The starting design is an 84-residue helical minibinder that lays its first two helices against Zgc:92606, a protein from Salmonidae.

Target sequence: MDSQYQRSVPLEVRRAEGERVRAKHPDKIPIIVERAARSRAPDLDKKKYLVPSDLTVGQLCFLIRQRVSMRPEEALFFFVNNSLPPSSSPLSAVYEEHHEEDLFLYMTYSNESVYGA

Starting binder: NDDDGAGPNNVYRKDIRKFLRGMARHLSPKPRITEADYREARREFKAYVRIFVPAVTEKRIEELADDFEAFFRREFRRIMRAKQ

Structure prediction before any mutation:
């Protein structure tokens, strides 16, 4: 219950959406991307994304950085289940291990390398 | 709002310029940009459009990627010359 999306949308609604999206787009990963509560990184204009399953964690990070106009030298870290997944990991592998029961993968980004600090 | 050409084409031009600046910053430490770098930039641009610009067809993504690549090749050289 740490996600803002989970706090604002009931499980039944999230699960129905996750099931629909996975059935309609089996080659894509439904993902929730949120800024960590204490992070000073720029916020995103939306949380829910549908990404190609062969995209890596590092590629997603790069694309998010471009979306919020961060410079390459500015630190940004992505967390799944309070851990930093390897940047070379494909999102399909991260999804299989870490998706939640609503069939979304939840990721949090921060300007600090320690989740929740 | 004072957008002077409100519509899909104007939005896509802004997205191309935004991604161009980010990609140029990403590549600016390299002394020489290779053809592999341009292919990667094009590939990353297409992924960006797929994720952040909804309801875009693959045909349209290829058209935008062509525009991005042509623009990036032209503008990146200017940016790199100015940094010397």

From binder helix 1, F19, M23 and H26 gather around target F62. From helix 2, Y48 and F52 meet target L63 and R67, while I51 rests on the target strand carrying Y49, V51 and P52.

All structures and binding outcomes here are computed, not measured. Each mutant alters the parent, meaning the best binder so far.

## Mutant 1: I51->W

Binder I51 packs against target Y49, V51 and P52. What is the verdict on I51->W?

Result: Strongly detrimental, by prediction, so the parent stays. The mutant cannot be placed reliably on the target, leaving its contacts unknown. Tryptophan may be too bulky for this site.

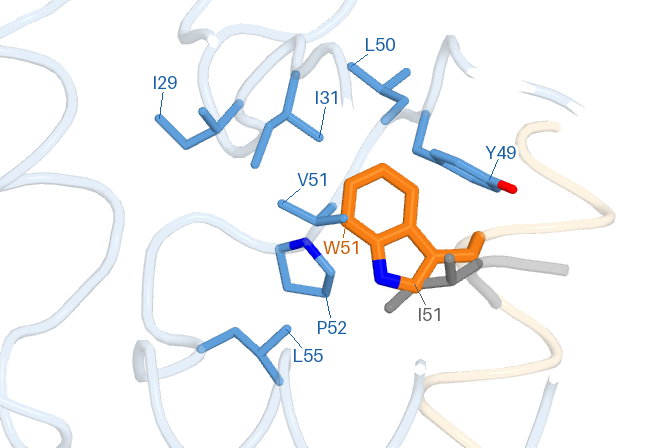
I51->W laid onto the parent's pose near target Y49, V51 and P52, with the old side chain gray, the new one orange and target residues blue. The close-ups each come from a single predicted structure, whose polar contacts are dashed; the text follows the consensus of the predictions, so the two can differ.

## Mutant 2: R43->Y + E44->L

In binder helix 2, R43 has no steady contact and E44 lies against target F62. Would R43->Y + E44->L loosen the binder's grip?

Result: No, the predicted grip tightens greatly, and this becomes the parent. Y43 hydrogen-bonds to target D54 and touches L55, while L44 meets target Q59 and F62. Binder K18 gains a hydrogen bond to the backbone of target Q66. Leucine probably suits this largely nonpolar patch better than a carboxylate does, though this mutant cannot separate the substitutions.

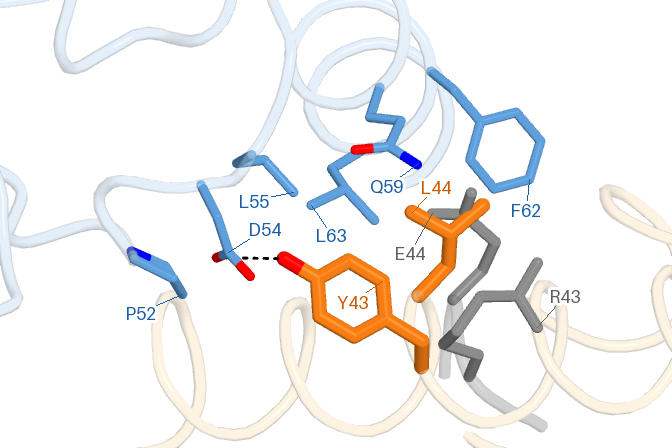
R43->Y + E44->L beside target D54, L55, Q59 and F62.

## Mutant 3: F76->M

Binder F76, in helix 3, makes no lasting contact with the target. Could F76->M boost binding?

Result: Yes, predicted binding improves, and the substitution is carried forward. M76 also stays off the interface. Binder D15 gains a salt bridge with target R67, and binder K18 stops packing against target Q66. The contacts do not explain how position 76 helps.

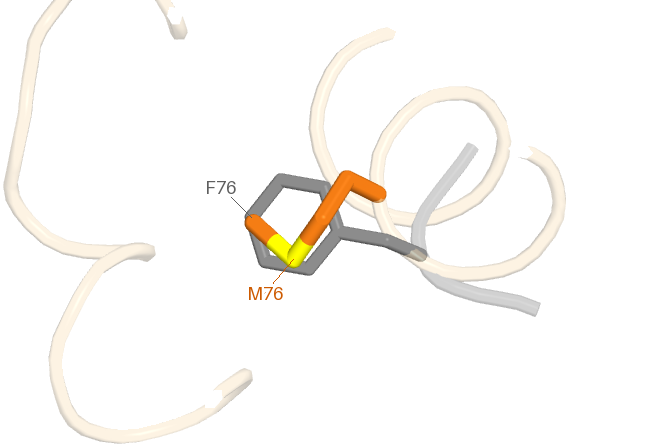
F76->M, with no target residue near enough to draw.

## Mutant 4: F19->W + F52->W

Binder F19 touches target F62 and Q66, and binder F52 sits among target Y49, L63, I64 and R67. Is F19->W + F52->W at least as good as the parent?

Result: Yes, it roughly matches the parent in prediction, without replacing it. W52 keeps the same partners, while W19 leaves target F62 and adds a backbone hydrogen bond to Q66. Among other shifts, binder D15 loses its salt bridge. Both positions seem to accept a larger aromatic ring.

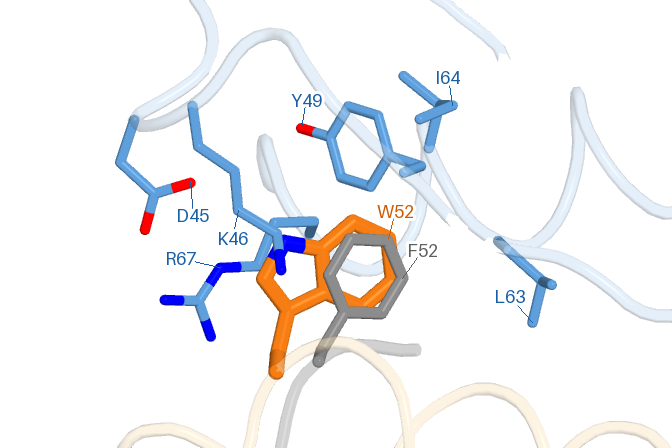
F52->W among target Y49, L63, I64 and R67.

## Mutant 5: K18->R

Binder K18, in helix 1, hydrogen-bonds to target S69 and the backbone of Q66. Would one anticipate weaker binding from K18->R?

Result: No, comparable binding is predicted, and the parent stays. R18 loses the backbone bond but still hydrogen-bonds to target S69 and now packs against it. Either long, positive side chain apparently serves.

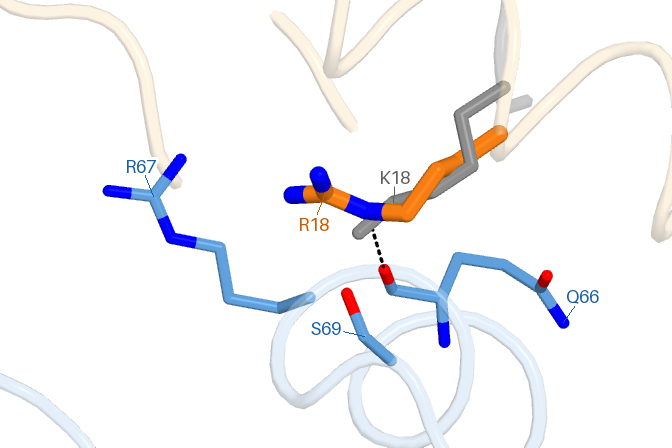
K18->R near target Q66, R67 and S69.

## Mutant 6: D15->P + F19->R

In binder helix 1, D15 pairs with target R67, and F19 rests on target F62 and Q66. What is the verdict on D15->P + F19->R?

Result: Very detrimental to predicted binding, so neither is kept. P15 loses the salt bridge, and R19 leaves target F62, though it hydrogen-bonds to the backbone of Q66. Proline may disturb the helix, and arginine may cover an aromatic patch poorly; either could be responsible.

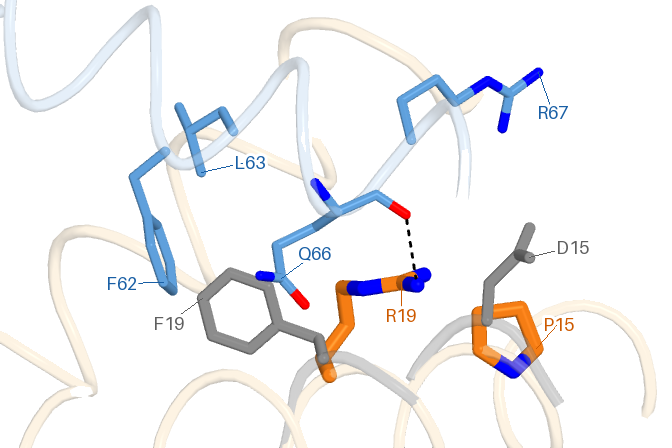
D15->P + F19->R facing target F62, Q66 and R67.

## Mutant 7: R25->I + Y48->Q

Binder R25 touches target P72, and binder Y48 lies across target L63, Q66 and R67. Would R25->I + Y48->Q lose grip on the target?

Result: Yes, the modelled grip loosens sharply, and the parent stays. I25 still reaches target P72, but Q48 only grazes target L63 and Q66, and binder F52 loses touch with target L63. Removing the broad tyrosine ring is the likelier cause, though it is not tested alone.

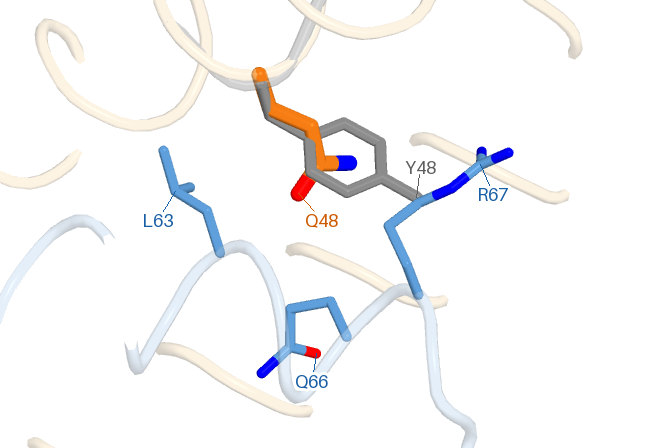
Y48->Q beside target L63, Q66 and R67.

## Mutant 8: L44->F

In the current parent, binder L44 nestles against target Q59 and L63. Could L44->F strengthen binding?

Result: No, predicted binding drops steeply, so leucine stays. F44 touches the same residues, but binder E40 loses its hydrogen bond to target Q59. The larger, rigid ring may crowd the site, which suggests that fit matters as well as hydrophobicity.

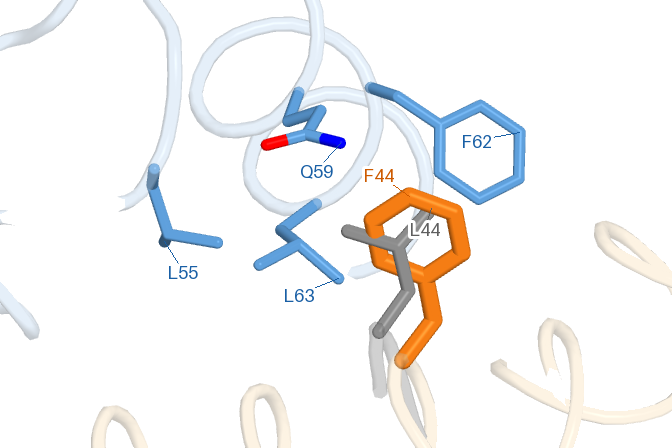
L44->F near target L55, Q59, F62 and L63.

## Mutant 9: R50->E + V53->Y

Binder R50, in helix 2, holds its positive charge near target K28, and binder V53, in the following loop, has no steady partner. Does R50->E + V53->Y clear the bar set by the parent?

Result: Yes, it surpasses the parent in prediction and takes its place. E50 forms a salt bridge with target K28, and Y53 brushes target R67. Turning repulsion into attraction is a plausible reason, but either substitution could contribute.

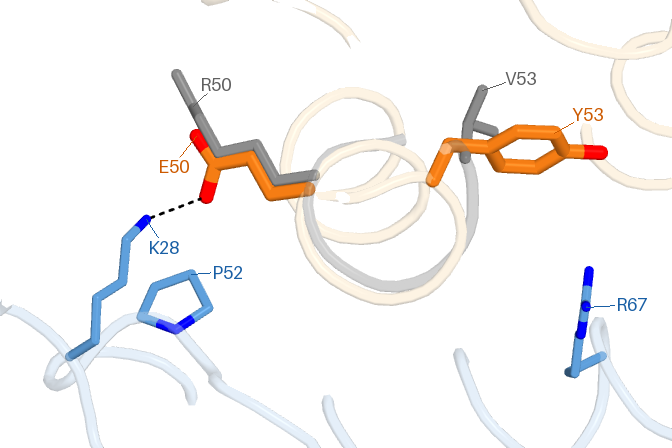
R50->E + V53->Y with target K28, P52 and R67.

## Mutant 10: E40->N + I51->S

In binder helix 2, E40 hydrogen-bonds to target Q59, and I51 covers target Y49, V51 and P52. Should one expect E40->N + I51->S to bind less well?

Result: Yes, far weaker binding is predicted, and the parent stays. N40 keeps the hydrogen bond, whereas S51 only skims the target strand. Serine is probably too small and polar for that surface, although a cost from N40 is not excluded.

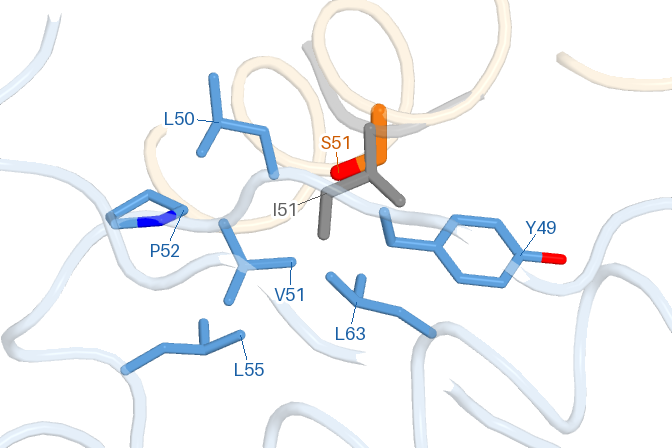
I51->S against target Y49, L50, V51 and P52.

## Mutant 11: D2->E + R77->E

Neither binder D2, in the N-terminal loop, nor R77, in helix 3, steadily touches the target. What is the verdict on D2->E + R77->E?

Result: Neutral in prediction, so the parent stays. Binder F52 picks up target I64, but both new residues remain without partners, which probably explains why even a charge reversal matters little.

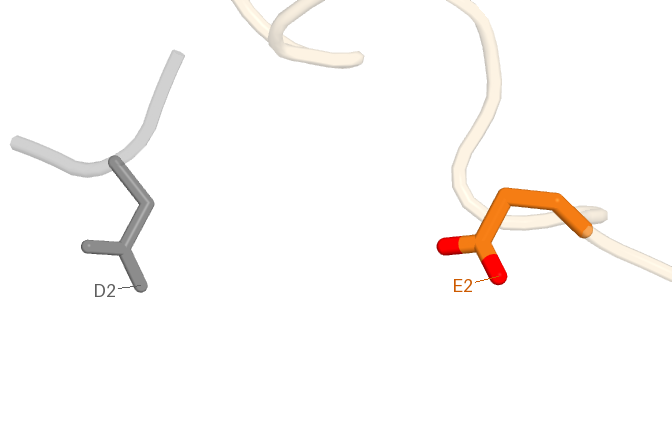
D2->E, with the parent laid onto the mutant's pose and no target residue close enough to draw.

## Mutant 12: Y43->R

Binder Y43 hydrogen-bonds to target D54 and packs against D54 and L55. Would Y43->R, which restores the starting residue, loosen the grip?

Result: No, the predicted grip stays about the same, and tyrosine is retained. R43 forms a salt bridge with target D54 and a hydrogen bond to Q59. Binder A47 gains target L55, while binder L44 loses target F62 and L63, so the changes may offset each other. This neutral reversion points to E44->L as the main contributor in mutant 2.

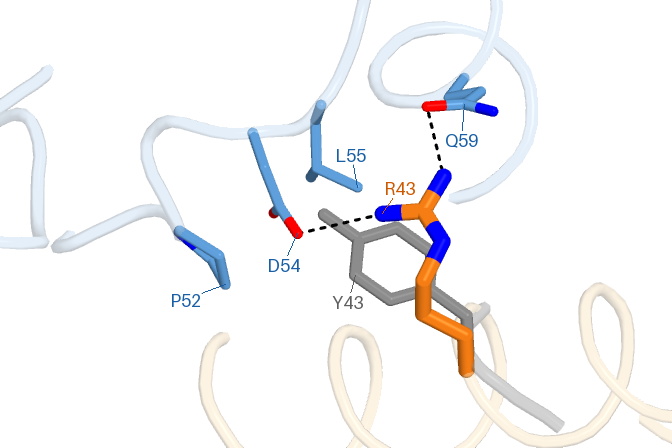
Y43->R beside target D54, L55 and Q59.

## Mutant 13: D3->E + Y43->R

Binder D3, in the N-terminal loop, has no regular partner, and Y43 lies on target D54 and L55. Could D3->E + Y43->R boost binding?

Result: No, predicted binding stays level, and the parent remains. R43 again pairs with target D54. E3 approaches the like-charged target D45 at little apparent cost, perhaps because a chain end can move easily.

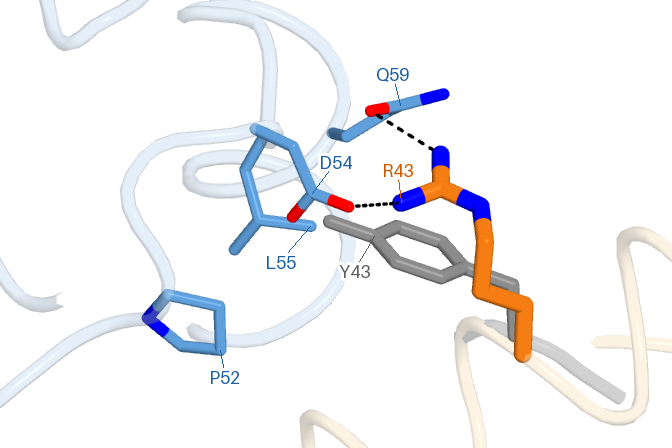
Y43->R near target P52, D54, L55 and Q59.

## Mutant 14: Y43->R + K59->E

Binder Y43 contacts target D54 and L55, while binder K59, in helix 3, has no stable contact. Is Y43->R + K59->E at least the parent's equal?

Result: Yes, the prediction is about even, and the parent is kept. R43 bonds to target D54 and Q59 as before. Binder E59 finds no target partner, so its charge probably matters little.

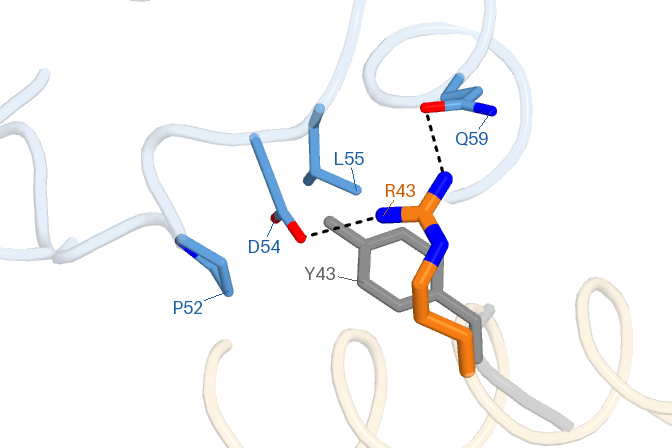
Y43->R facing target D54, L55 and Q59.

## Mutant 15: Y43->R + Y53->H

Binder Y43 rests on target D54 and L55, and binder Y53 lightly touches target R67. Would one anticipate weaker binding from Y43->R + Y53->H?

Result: No, similar binding is predicted, and the parent stays. R43 repeats its salt bridge, and H53 grazes target R67 much as tyrosine does. Position 53 does not seem to need tyrosine specifically.

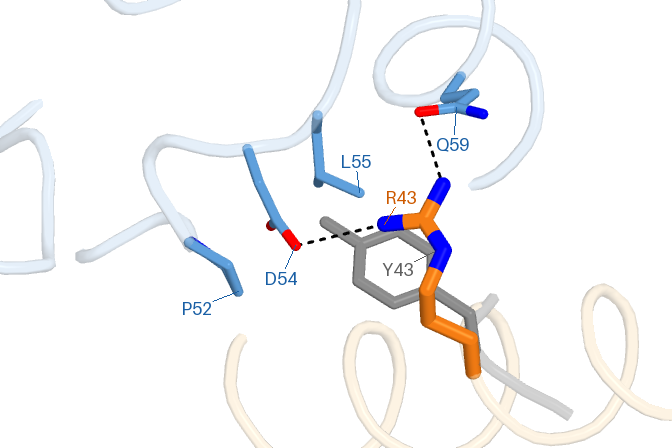
Y43->R alongside target P52, D54 and Q59.

## Mutant 16: K18->R + E50->R

Binder K18 hydrogen-bonds to target S69, and binder E50 pairs with target K28. What is the verdict on K18->R + E50->R?

Result: Neutral for computed binding, so neither is adopted. R50 loses the salt bridge and scarcely reaches target K28, while R18 adds a hydrogen bond to the backbone of target Q66. Since K18->R alone is neutral in an earlier parent, the salt bridge may be worth less than mutant 9 suggests.

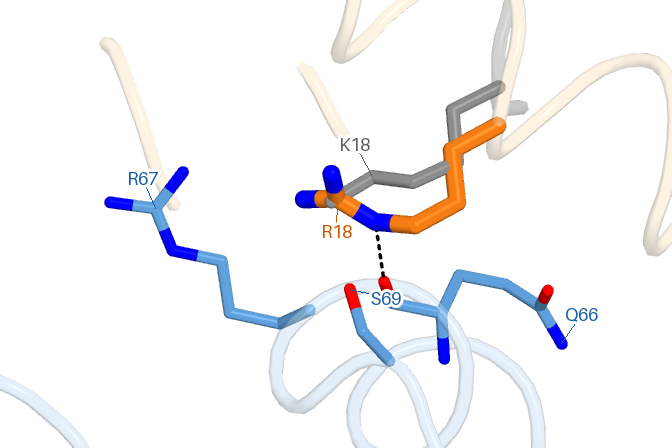
K18->R beside target Q66, R67 and S69.

## Mutant 17: R25->Q + F52->N

Binder R25 leans on target P72, and binder F52 packs among target Y49, L63 and R67. Would R25->Q + F52->N lose grip on the target?

Result: Yes, the predicted grip is far looser, and the parent stays. Q25 still touches target P72, but N52 exchanges the ring's packing for a hydrogen bond to target R67. Binder D15 and Y48 also lose their hold on that arginine. The missing aromatic ring is the probable cause, though the substitutions are not separated.

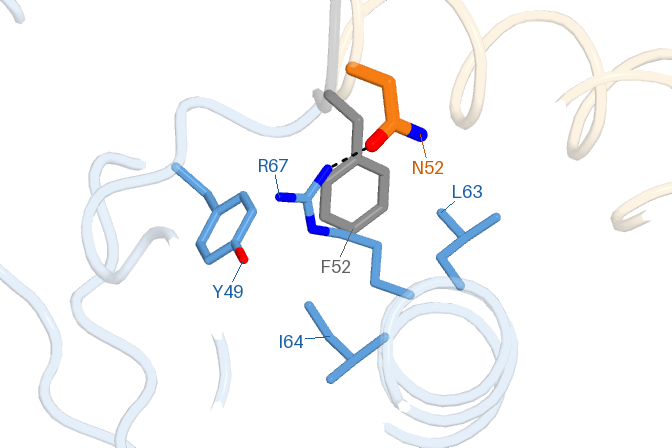
F52->N among target Y49, L63, I64 and R67.

## What this target wants

The best design is mutant 9, which carries R43->Y + E44->L + R50->E + V53->Y + F76->M and is predicted to bind far better than the start.

Final binder: NDDDGAGPNNVYRKDIRKFLRGMARHLSPKPRITEADYREARYLFKAYVEIFYPAVTEKRIEELADDFEAFFRREMRRIMRAKQ

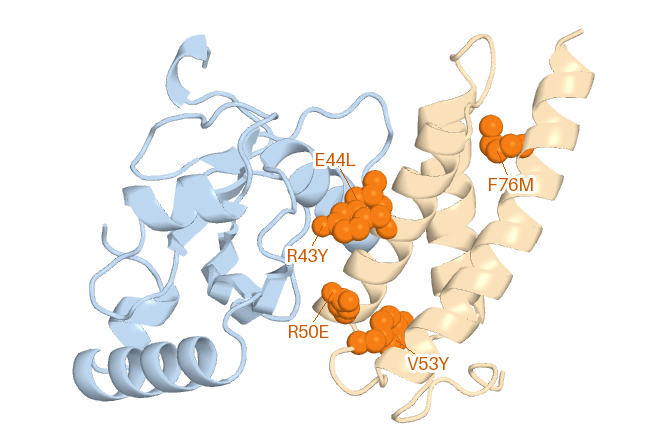
The final complex, with the target pale blue, the binder pale orange and side chains that differ from the start as orange spheres.

The predictions favor a closely fitted nonpolar face on binder helix 2. They prefer medium aliphatic side chains at 44 and 51: leucine against target Q59, F62 and L63, and isoleucine against target Y49, V51 and P52. Aromatic rings appear to suit binder 48 and 52, over target L63 and R67, and binder 19, beside target F62 and Q66, although that evidence comes from paired substitutions.

The polar rim is more forgiving. Binder 18 accepts lysine or arginine, 43 tyrosine or arginine, and 53 tyrosine or histidine. Acidic residues at binder 15 and 50 complement target R67 and K28, though neither salt bridge looks essential. Methionine is favored at binder 76 for reasons the contacts leave open.

The predictions argue against bulky rings at binder 44 or 51, and against combinations that put polar side chains at 19, 48, 51 or 52, or proline at 15.